# Mutating a nanobody against a Lacal_2735 family protein

The target was a Lacal_2735 family protein from Flavobacteriaceae, possibly a single domain of it. Its site was a helical surface where aromatic side chains lay among charged and polar ones.

Target sequence: MENDELKNIRSWFGSLPEKRKFEIHQAARLTYNSCAIEGNSLSENETFNLIVSELYKREVGKSNKNEKSR

Starting nanobody (VHH) sequence: QVQLVESGGGLVQPGGSLRLSCAASGFNSSDYDSLSMGWFRQAPGQGLEAVAAINVNSGSTYYADSVKGRFTISRDNSKNTLYLQMNSLRAEDTAVYYCAAIVVLKDPSSLLAHYWGQGTLVTVSS

The predicted pose of the binder on its target:
Amino acid sequence: MENDELKNIRSWFGSLPEKRKFEIHQAARLTYNSCAIEGNSLSENETFNLIVSELYKREVGKSNKNEKSR
Amino acid sequence: QVQLVESGGGLVQPGGSLRLSCAASGFNSSDYDSLSMGWFRQAPGQGLEAVAAINVNSGSTYYADSVKGRFTISRDNSKNTLYLQMNSLRAEDTAVYYCAAIVVLKDPSSLLAHYWGQGTLVTVSS
Repeated sequence: MENDELKNIRSWFGSLPEKRKFEIHQAARLTYNSCAIEGNSLSENETFNLIVSELYKREVGKSNKNEKSR
Repeated sequence: QVQLVESGGGLVQPGGSLRLSCAASGFNSSDYDSLSMGWFRQAPGQGLEAVAAINVNSGSTYYADSVKGRFTISRDNSKNTLYLQMNSLRAEDTAVYYCAAIVVLKDPSSLLAHYWGQGTLVTVSS
């Protein structure tokens, strides 16, 4: 159980400007609609939270070095 | 339980005005740390576009460049209702408009929640 990580993700997201919150919201809906055509995708809320978590990891957790191929 | 109910869509002439409303129910202010609300639109054959947003707690706003100076987002403090005042409407504003909300709940075991209205059609045509 990653209560600390979930708390950090929520705090990070809550601090974002409204523009970024809604850009992320838009990306989630686009992704969900694309996958929902297949009828076997995550729910829209699950998609939203996965995208938020992924962005958090890139900006706060592991954006420092690992995106550069070693 | 949580519902966003939209109204105000319809047919309007170019240069005209229209006000969209979004009544939000099922939100208890004691349950969340923050609430952001806004509007998206989707024109036929196009992707979603975020039009305007407001943080209900702070009052901070966002507007897409395509609507700045023509559209105004606001809320009614006596009701839990979000508005989009649309002025100087043009054919390119024709779209399905969706009310949307993003909630950061106080419950630390909860993920972020988001909600959408049903969509309301705005047609700008002579």

Residues are numbered sequentially along each chain, not by an antibody scheme. All structures and outcomes here were computed predictions, and none was tested experimentally.

At the start, the binder's CDR1 and CDR2 loops met the target around Glu18, Lys19, Lys21 and Phe22. Its CDR3 loop reached from target Arg10 and Phe13 across to Asn45 and Phe48, while its framework lay against target Phe22, His25, Gln26 and Arg29. Each candidate was built on the running best and compared with it.

## Candidate 1: Ser36→Met

The binder received Ser36→Met in CDR1, and the predicted outcome for binding was a steep decline. Serine had hydrogen-bonded to target Glu18 and Lys21 and rested against Phe22. The variant could not be placed reliably on the target, so its contacts were unknown. Plausibly, methionine was too long for this spot, and it lacked serine's hydroxyl. The starting design remained the running best.

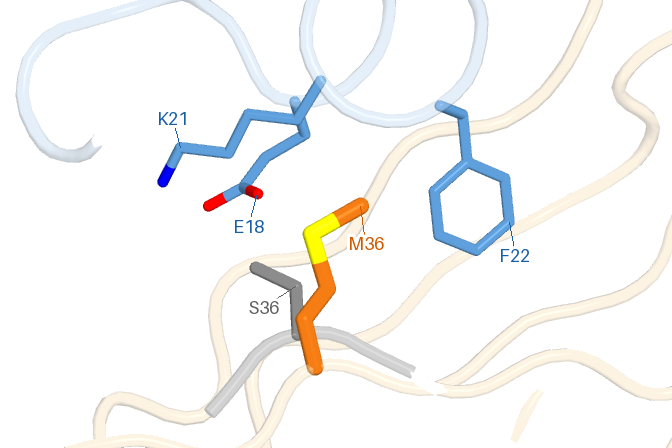
Ser36→Met, with the old side chain in gray, the new one in orange, and target Glu18, Lys21 and Phe22 in blue. Here and below, any dashes link polar atoms that lie close in one sampled model; the text follows the consensus of the predictions, so the two can differ.

## Candidate 2: Leu105→Pro

All told, the Leu105→Pro variant was predicted to bind more strongly. This CDR3 position kept its backbone hydrogen bond to target Arg10, and neighboring binder Val104 gained packing against target Phe13. Proline restricts the backbone, so it may have steadied a loop shape that suited the site. This candidate became the running best.

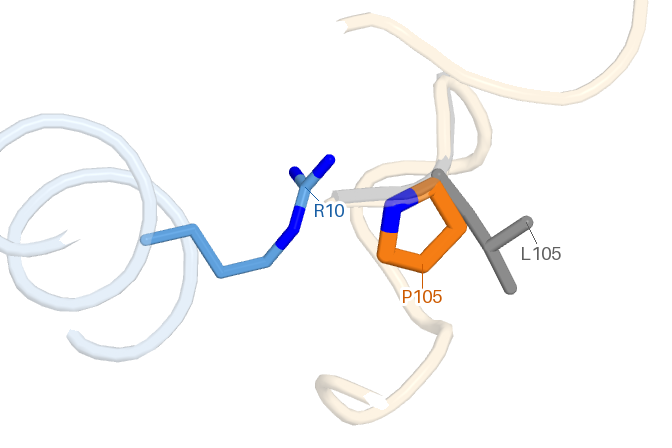
Leu105→Pro beside target Arg10.

## Candidate 3: Met37→Phe

For Met37→Phe in CDR1, the computed binding verdict was unfavorable. Both side chains only grazed target Phe22, but binder Leu112 lost its backbone hydrogen bond to target Asn45. The rigid ring may have disturbed the nanobody's own packing and affected CDR3 indirectly. Met37 stayed.

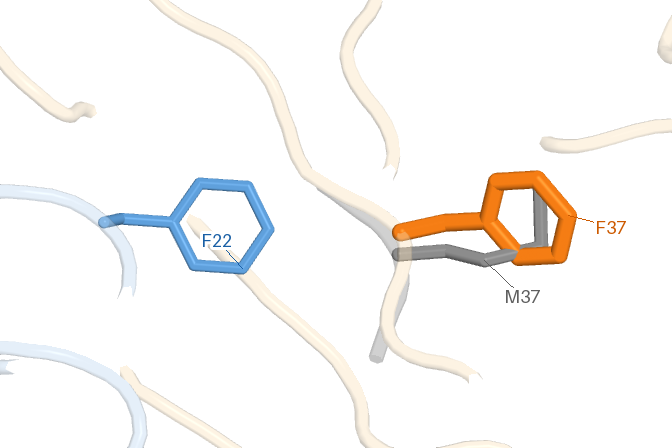
Met37→Phe near target Phe22.

## Candidate 4: Ile54→His

Ile54→His was introduced into CDR2, and predicted binding was essentially unchanged. Neither residue made more than marginal contact with target Glu18, so there was apparently little to gain or lose. The mutation was not carried forward.

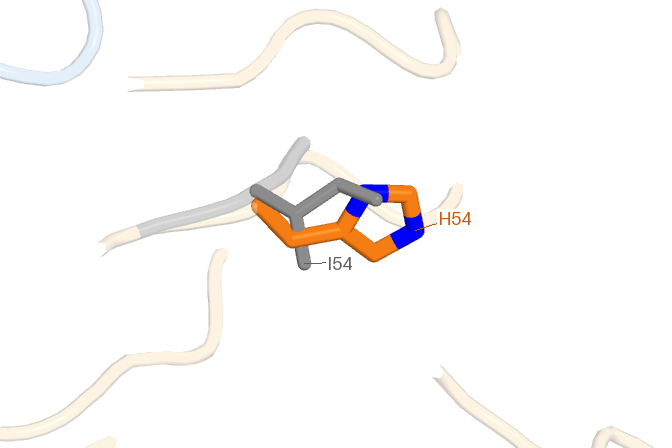
Ile54→His, with no target residue near enough to be drawn.

## Candidate 5: Pro108→Ala

Overall, the Pro108→Ala variant was expected to bind about as well as the running best. Either residue at this CDR3 position only brushed target Asn3, Leu6 and Arg10. Binder Val104 lost its packing against target Phe13 at no evident cost, which suggested that this contact alone did not explain the earlier gain from Pro105. Pro108 was retained.

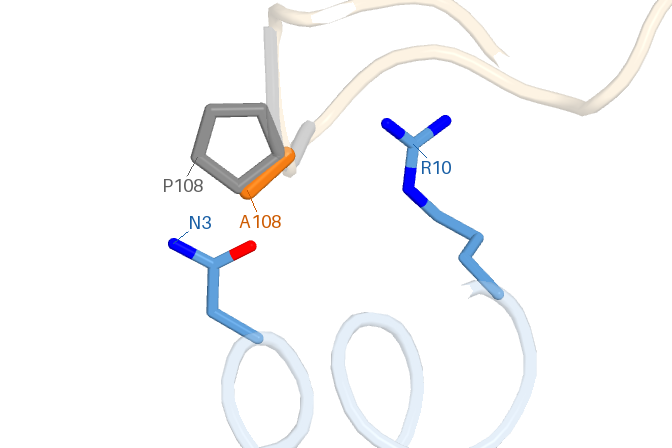
Pro108→Ala with target Asn3 and Arg10.

## Candidate 6: Asn55→His, Tyr62→Glu and Pro105→Asp

With Asn55→His and Tyr62→Glu in CDR2 and Pro105→Asp in CDR3, the predicted verdict was unfavorable. His55 still lay against target Glu18 but lacked asparagine's hydrogen bond to it. Glu62 bonded to the backbone of target Glu18 and Lys19, giving up tyrosine's packing against Lys19. Asp105 kept the backbone bond to target Arg10, and binder Ser110 gained one.

Farther off, binder Phe40, Leu48 and Val104 lost packing against target His25, Arg29 and Phe13, respectively. No single mutation could be blamed, and none was kept.

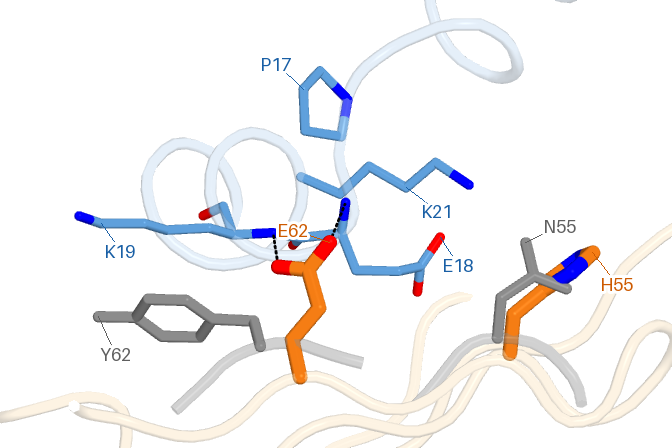
Tyr62→Glu and Asn55→His with target Pro17, Glu18, Lys19 and Lys21.

## Candidate 7: Tyr62→Arg

Tyr62→Arg was made alone, and modelled binding fell sharply. Tyrosine had lain against both target Glu18 and Lys19, whereas arginine kept only Lys19 and formed no salt bridge with Glu18. Binder Val104 also lost its packing against target Arg10. A neutral ring probably suited this pair of opposite charges better than a flexible, positive chain did. Tyr62 stayed.

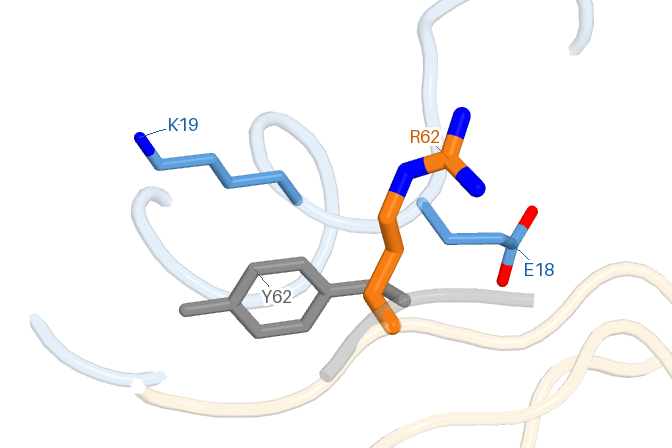
Tyr62→Arg beside target Glu18 and Lys19.

## Candidate 8: Tyr62→Val, Ile102→Ser and Ser109→Glu

Taken together, Tyr62→Val, Ile102→Ser and Ser109→Glu gave a variant predicted to bind more weakly. Val62 preserved packing against target Glu18 and Lys19. In CDR3, Ile102 had nestled among target Phe13, Lys21, Phe22, His25 and Phe48, a largely aromatic patch that the small, polar serine hardly reached. Position 109 went from skimming target Asn3 to having no stable contact.

Binder Asp33 also lost its salt bridge to target Arg10, and binder Trp116 its hydrogen bond to target His25. Removing the isoleucine seemed the likeliest cause, although it was never tested alone. The running best stood.

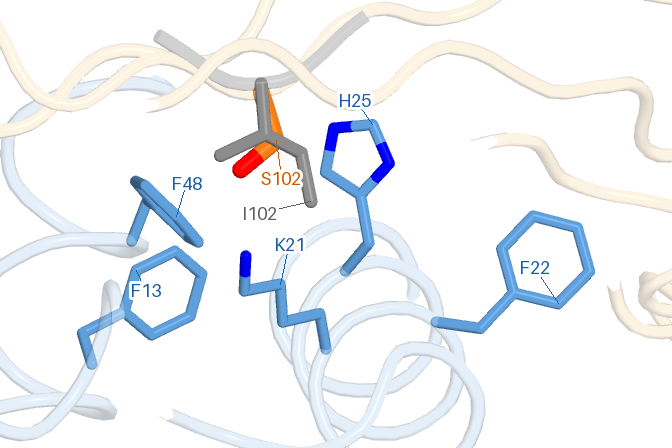
Ile102→Ser among target Phe13, Lys21, Phe22, His25 and Phe48.

## Candidate 9: Val104→Lys, Asp107→Glu and Pro108→Leu

For the CDR3 mutations Val104→Lys, Asp107→Glu and Pro108→Leu, the computed verdict was strongly unfavorable. Val104 had packed against target Arg10 and Phe13, while the other two positions sat at the fringe. No dependable bound arrangement emerged for the variant. A lysine beside the target's positive Arg10 was a plausible problem, but its effect could not be separated from the others. All three were dropped.

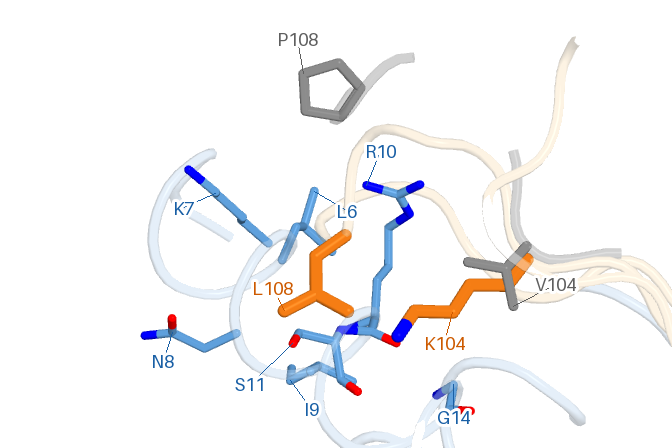
Val104→Lys and Pro108→Leu laid onto the earlier design's pose, near target residues including Leu6, Lys7, Arg10 and Gly14.

## Candidate 10: Ser36→His

The binder was given Ser36→His, and the predicted result was a decline in binding. Histidine kept the hydrogen bond to target Glu18, lost the one to Lys21, and packed against both residues and Phe22. Binder Pro108 gained contact with target Lys7, but target Glu18 lost its hydrogen bond from binder Asn55 and its packing with binder Tyr62.

The larger residue may have crowded its neighbors, with its ability to hydrogen-bond perhaps making it less damaging than methionine. Ser36 was retained.

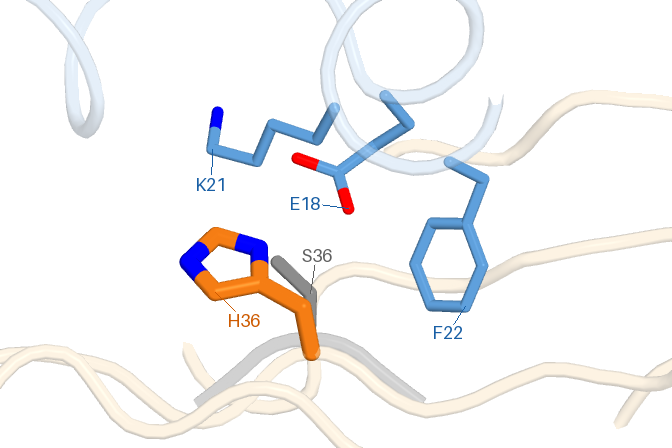
Ser36→His with target Glu18, Lys21 and Phe22.

## Candidate 11: Tyr62→Lys

All told, the Tyr62→Lys variant was predicted to bind far more weakly. Lysine scarcely reached target Glu18 and no longer packed against Lys19. The salt bridge from binder Asp33 to target Arg10 disappeared, as did packing by binder Phe40 and Val104 against target His25 and Phe13. As with arginine, repulsion from target Lys19 may have compounded the loss of the ring. The mutation was discarded.

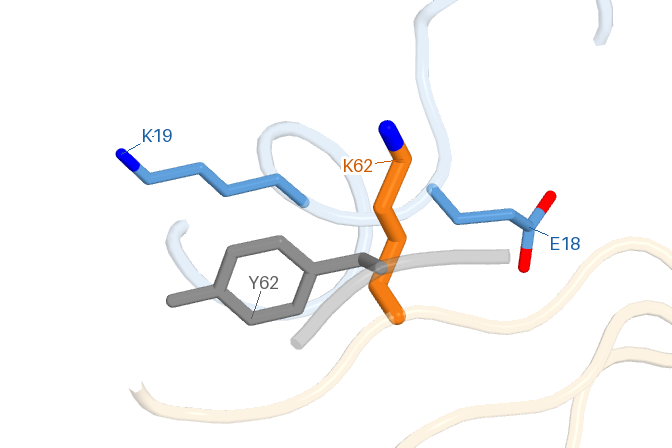
Tyr62→Lys beside target Glu18 and Lys19.

## Candidate 12: Ala53→Leu

For Ala53→Leu in CDR2, the modelled binding verdict was heavily unfavorable. Alanine had sat against target Phe22, but leucine met Glu18 instead. Binder Phe40 came away from target His25 and Gln26. Target Arg10 gained contacts with binder Pro105 and Ser110 but lost its salt bridge with binder Asp33. Such scattered changes suggested that leucine did not fit the methyl group's space and shifted the binder. Ala53 stayed.

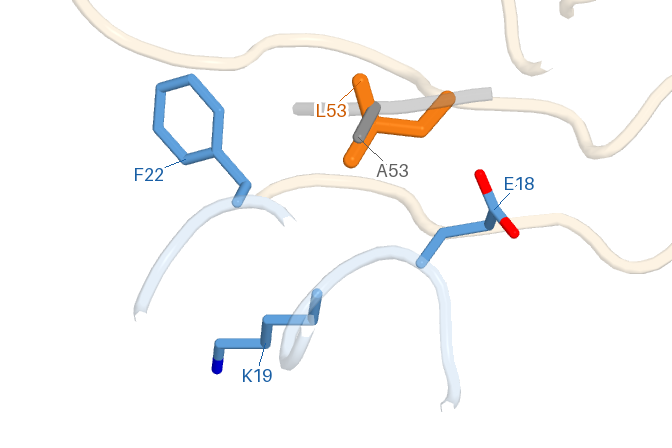
Ala53→Leu with target Glu18, Lys19 and Phe22.

## Candidate 13: Asn55→Asp, Ala101→Asn and Leu111→Ile

Asn55→Asp, Ala101→Asn and Leu111→Ile were made together, and predicted binding declined. Asp55 formed a salt bridge with target Lys21, but it also replaced a hydrogen bond to target Glu18 with a close approach of like charges. In CDR3, Asn101 gained a backbone hydrogen bond with target His25, and Ile111 lay against target Asn49 as leucine had.

Binder Asp33, Tyr62 and Val104 lost contacts with target Arg10, Glu18 and Phe13, respectively. Repulsion and these losses may have outweighed the new bonds, though the mutations were not separated. None was carried forward.

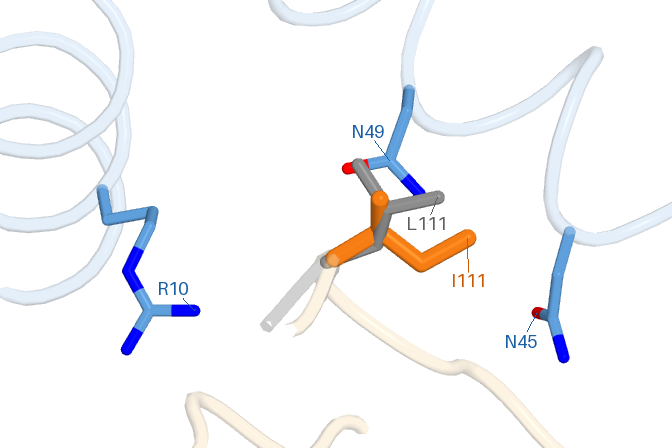
Leu111→Ile with target Arg10, Asn45 and Asn49.

## Candidate 14: Val104→Ile, Lys106→Ser and Leu111→Trp

On balance, the variant with Val104→Ile, Lys106→Ser and Leu111→Trp in CDR3 was expected to bind more strongly. Ile104 preserved packing against target Arg10 and Phe13, and position 106 remained only loosely associated with Arg10. Trp111 kept contact with target Asn49 and extended to Leu6 and Ile9, while binder Ser110 gained a backbone hydrogen bond to target Arg10.

The broad indole covering hydrophobic surface was an appealing explanation, especially as the Ser110 bond had also appeared in poorer candidates. Still, the credit belonged to the set, and all three mutations entered the running best.

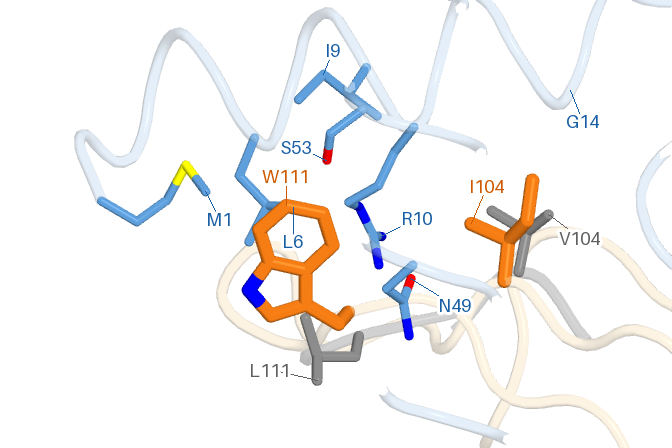
Leu111→Trp and Val104→Ile with target residues including Leu6, Ile9, Arg10 and Asn49.

## Candidate 15: His114→Asn

For His114→Asn in CDR3, the predicted binding verdict was favorable. Asparagine kept histidine's hydrogen bond to target His25 and its packing against His25 and Phe48. It gave up the contacts with target Glu44, and at target Asn45 a side-chain hydrogen bond replaced packing and a backbone bond. The compact amide may have matched these polar neighbors better despite covering less surface. This candidate became the running best.

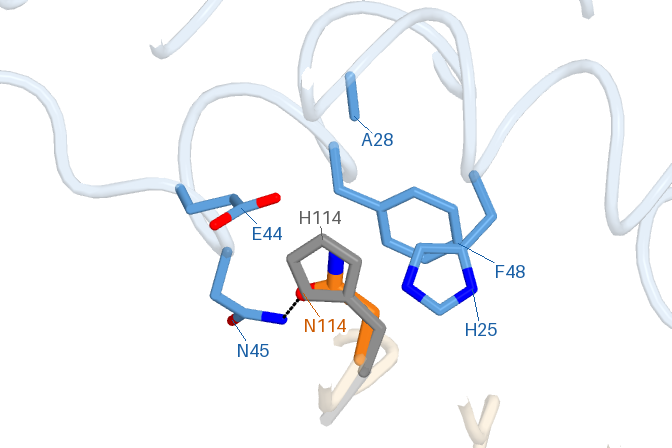
His114→Asn with target His25, Glu44, Asn45 and Phe48.

## Candidate 16: Ala113→Lys

Ala113→Lys was introduced into CDR3, with no appreciable change in computed binding. Both residues made only glancing contact with target Asn45, and the added charge found no partner on the target. Ala113 was retained.

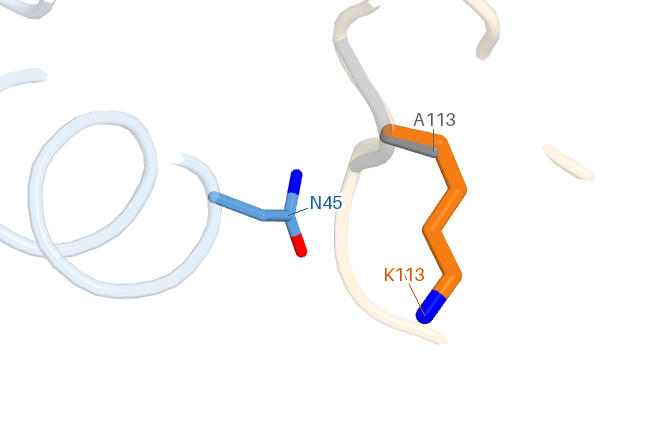
Ala113→Lys near target Asn45.

## Candidate 17: Asn114→Arg

Overall, the Asn114→Arg variant was predicted to bind much more weakly. Arginine kept the contacts with target His25 and Phe48 and added packing and a salt bridge with Glu44. Its hydrogen bond to target Asn45 now involved the backbone, and binder Leu112 lost its own backbone bond to that residue. The long side chain may have displaced the loop, but the contacts did not fully explain so large a drop. Asn114 stayed.

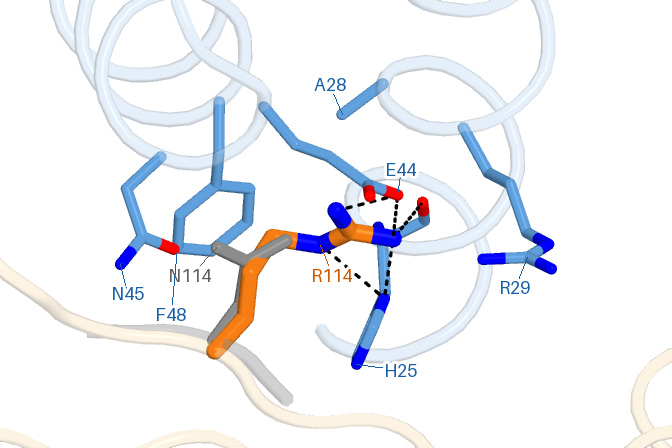
Asn114→Arg with target His25, Arg29, Glu44, Asn45 and Phe48.

## Candidate 18: Ile54→Lys

For Ile54→Lys, the modelled binding verdict was neutral. Like isoleucine and histidine, lysine made almost no contact with target Glu18, and no salt bridge formed. The position appeared to lie outside the working interface, and the running best was unchanged.

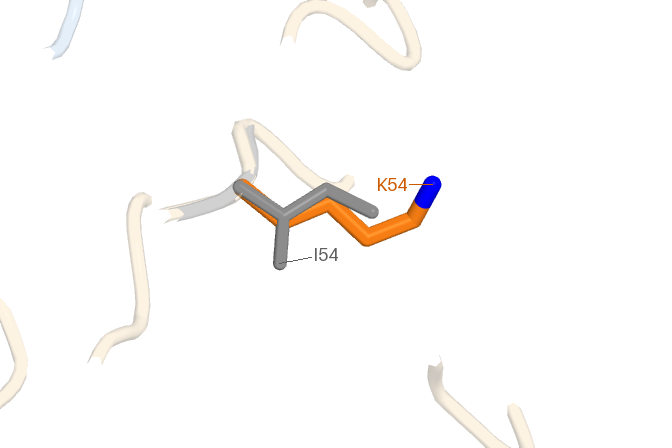
Ile54→Lys, with no target residue within drawing distance.

## The overall best design

Candidate 15 was the overall best, carrying Val104→Ile, Leu105→Pro, Lys106→Ser, Leu111→Trp and His114→Asn. It was predicted to bind far better than the starting nanobody, and its interface was modelled with confidence.

Final sequence: QVQLVESGGGLVQPGGSLRLSCAASGFNSSDYDSLSMGWFRQAPGQGLEAVAAINVNSGSTYYADSVKGRFTISRDNSKNTLYLQMNSLRAEDTAVYYCAAIVIPSDPSSWLANYWGQGTLVTVSS

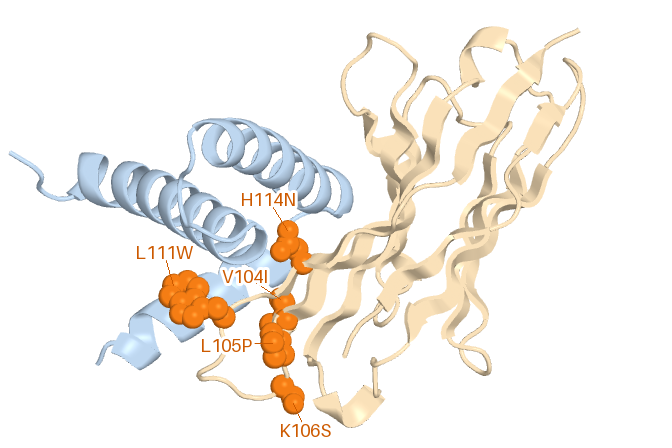
The final complex, with the target in pale blue, the binder in pale orange and side chains that differ from the start as orange spheres.

## What this target wants from a binder

The predictions favored a CDR3 that laid hydrophobic side chains along the target's helices. Binder Ile102 and Leu112 covered the patch around target Phe13 and Phe48, binder Ile104 met target Arg10 and Phe13, and binder Trp111 reached target Leu6 and Ile9. Proline was preferred to leucine at binder position 105. At position 114, a small amide bonding to target His25 and Asn45 did better than histidine or arginine.

Around target Glu18 and Phe22, the predictions favored keeping the binder's small Ser36 and Ala53, its aromatic Tyr62 and, less certainly, its neutral Asn55. Binder Asp33 paired with target Arg10, and framework Phe40, Leu48 and Trp116 completed the interface, though these positions were never varied. Substitutions at binder positions 54, 108 and 113 made little predicted difference.

The predictions disfavored added bulk at binder positions 36 and 53, phenylalanine at 37, positive charge at 62 and arginine at 114. Combined mutations also cast doubt on polar or charged residues at 102 and 104. A new salt bridge was not enough to improve predicted binding when existing packing or hydrogen bonds were lost along with it.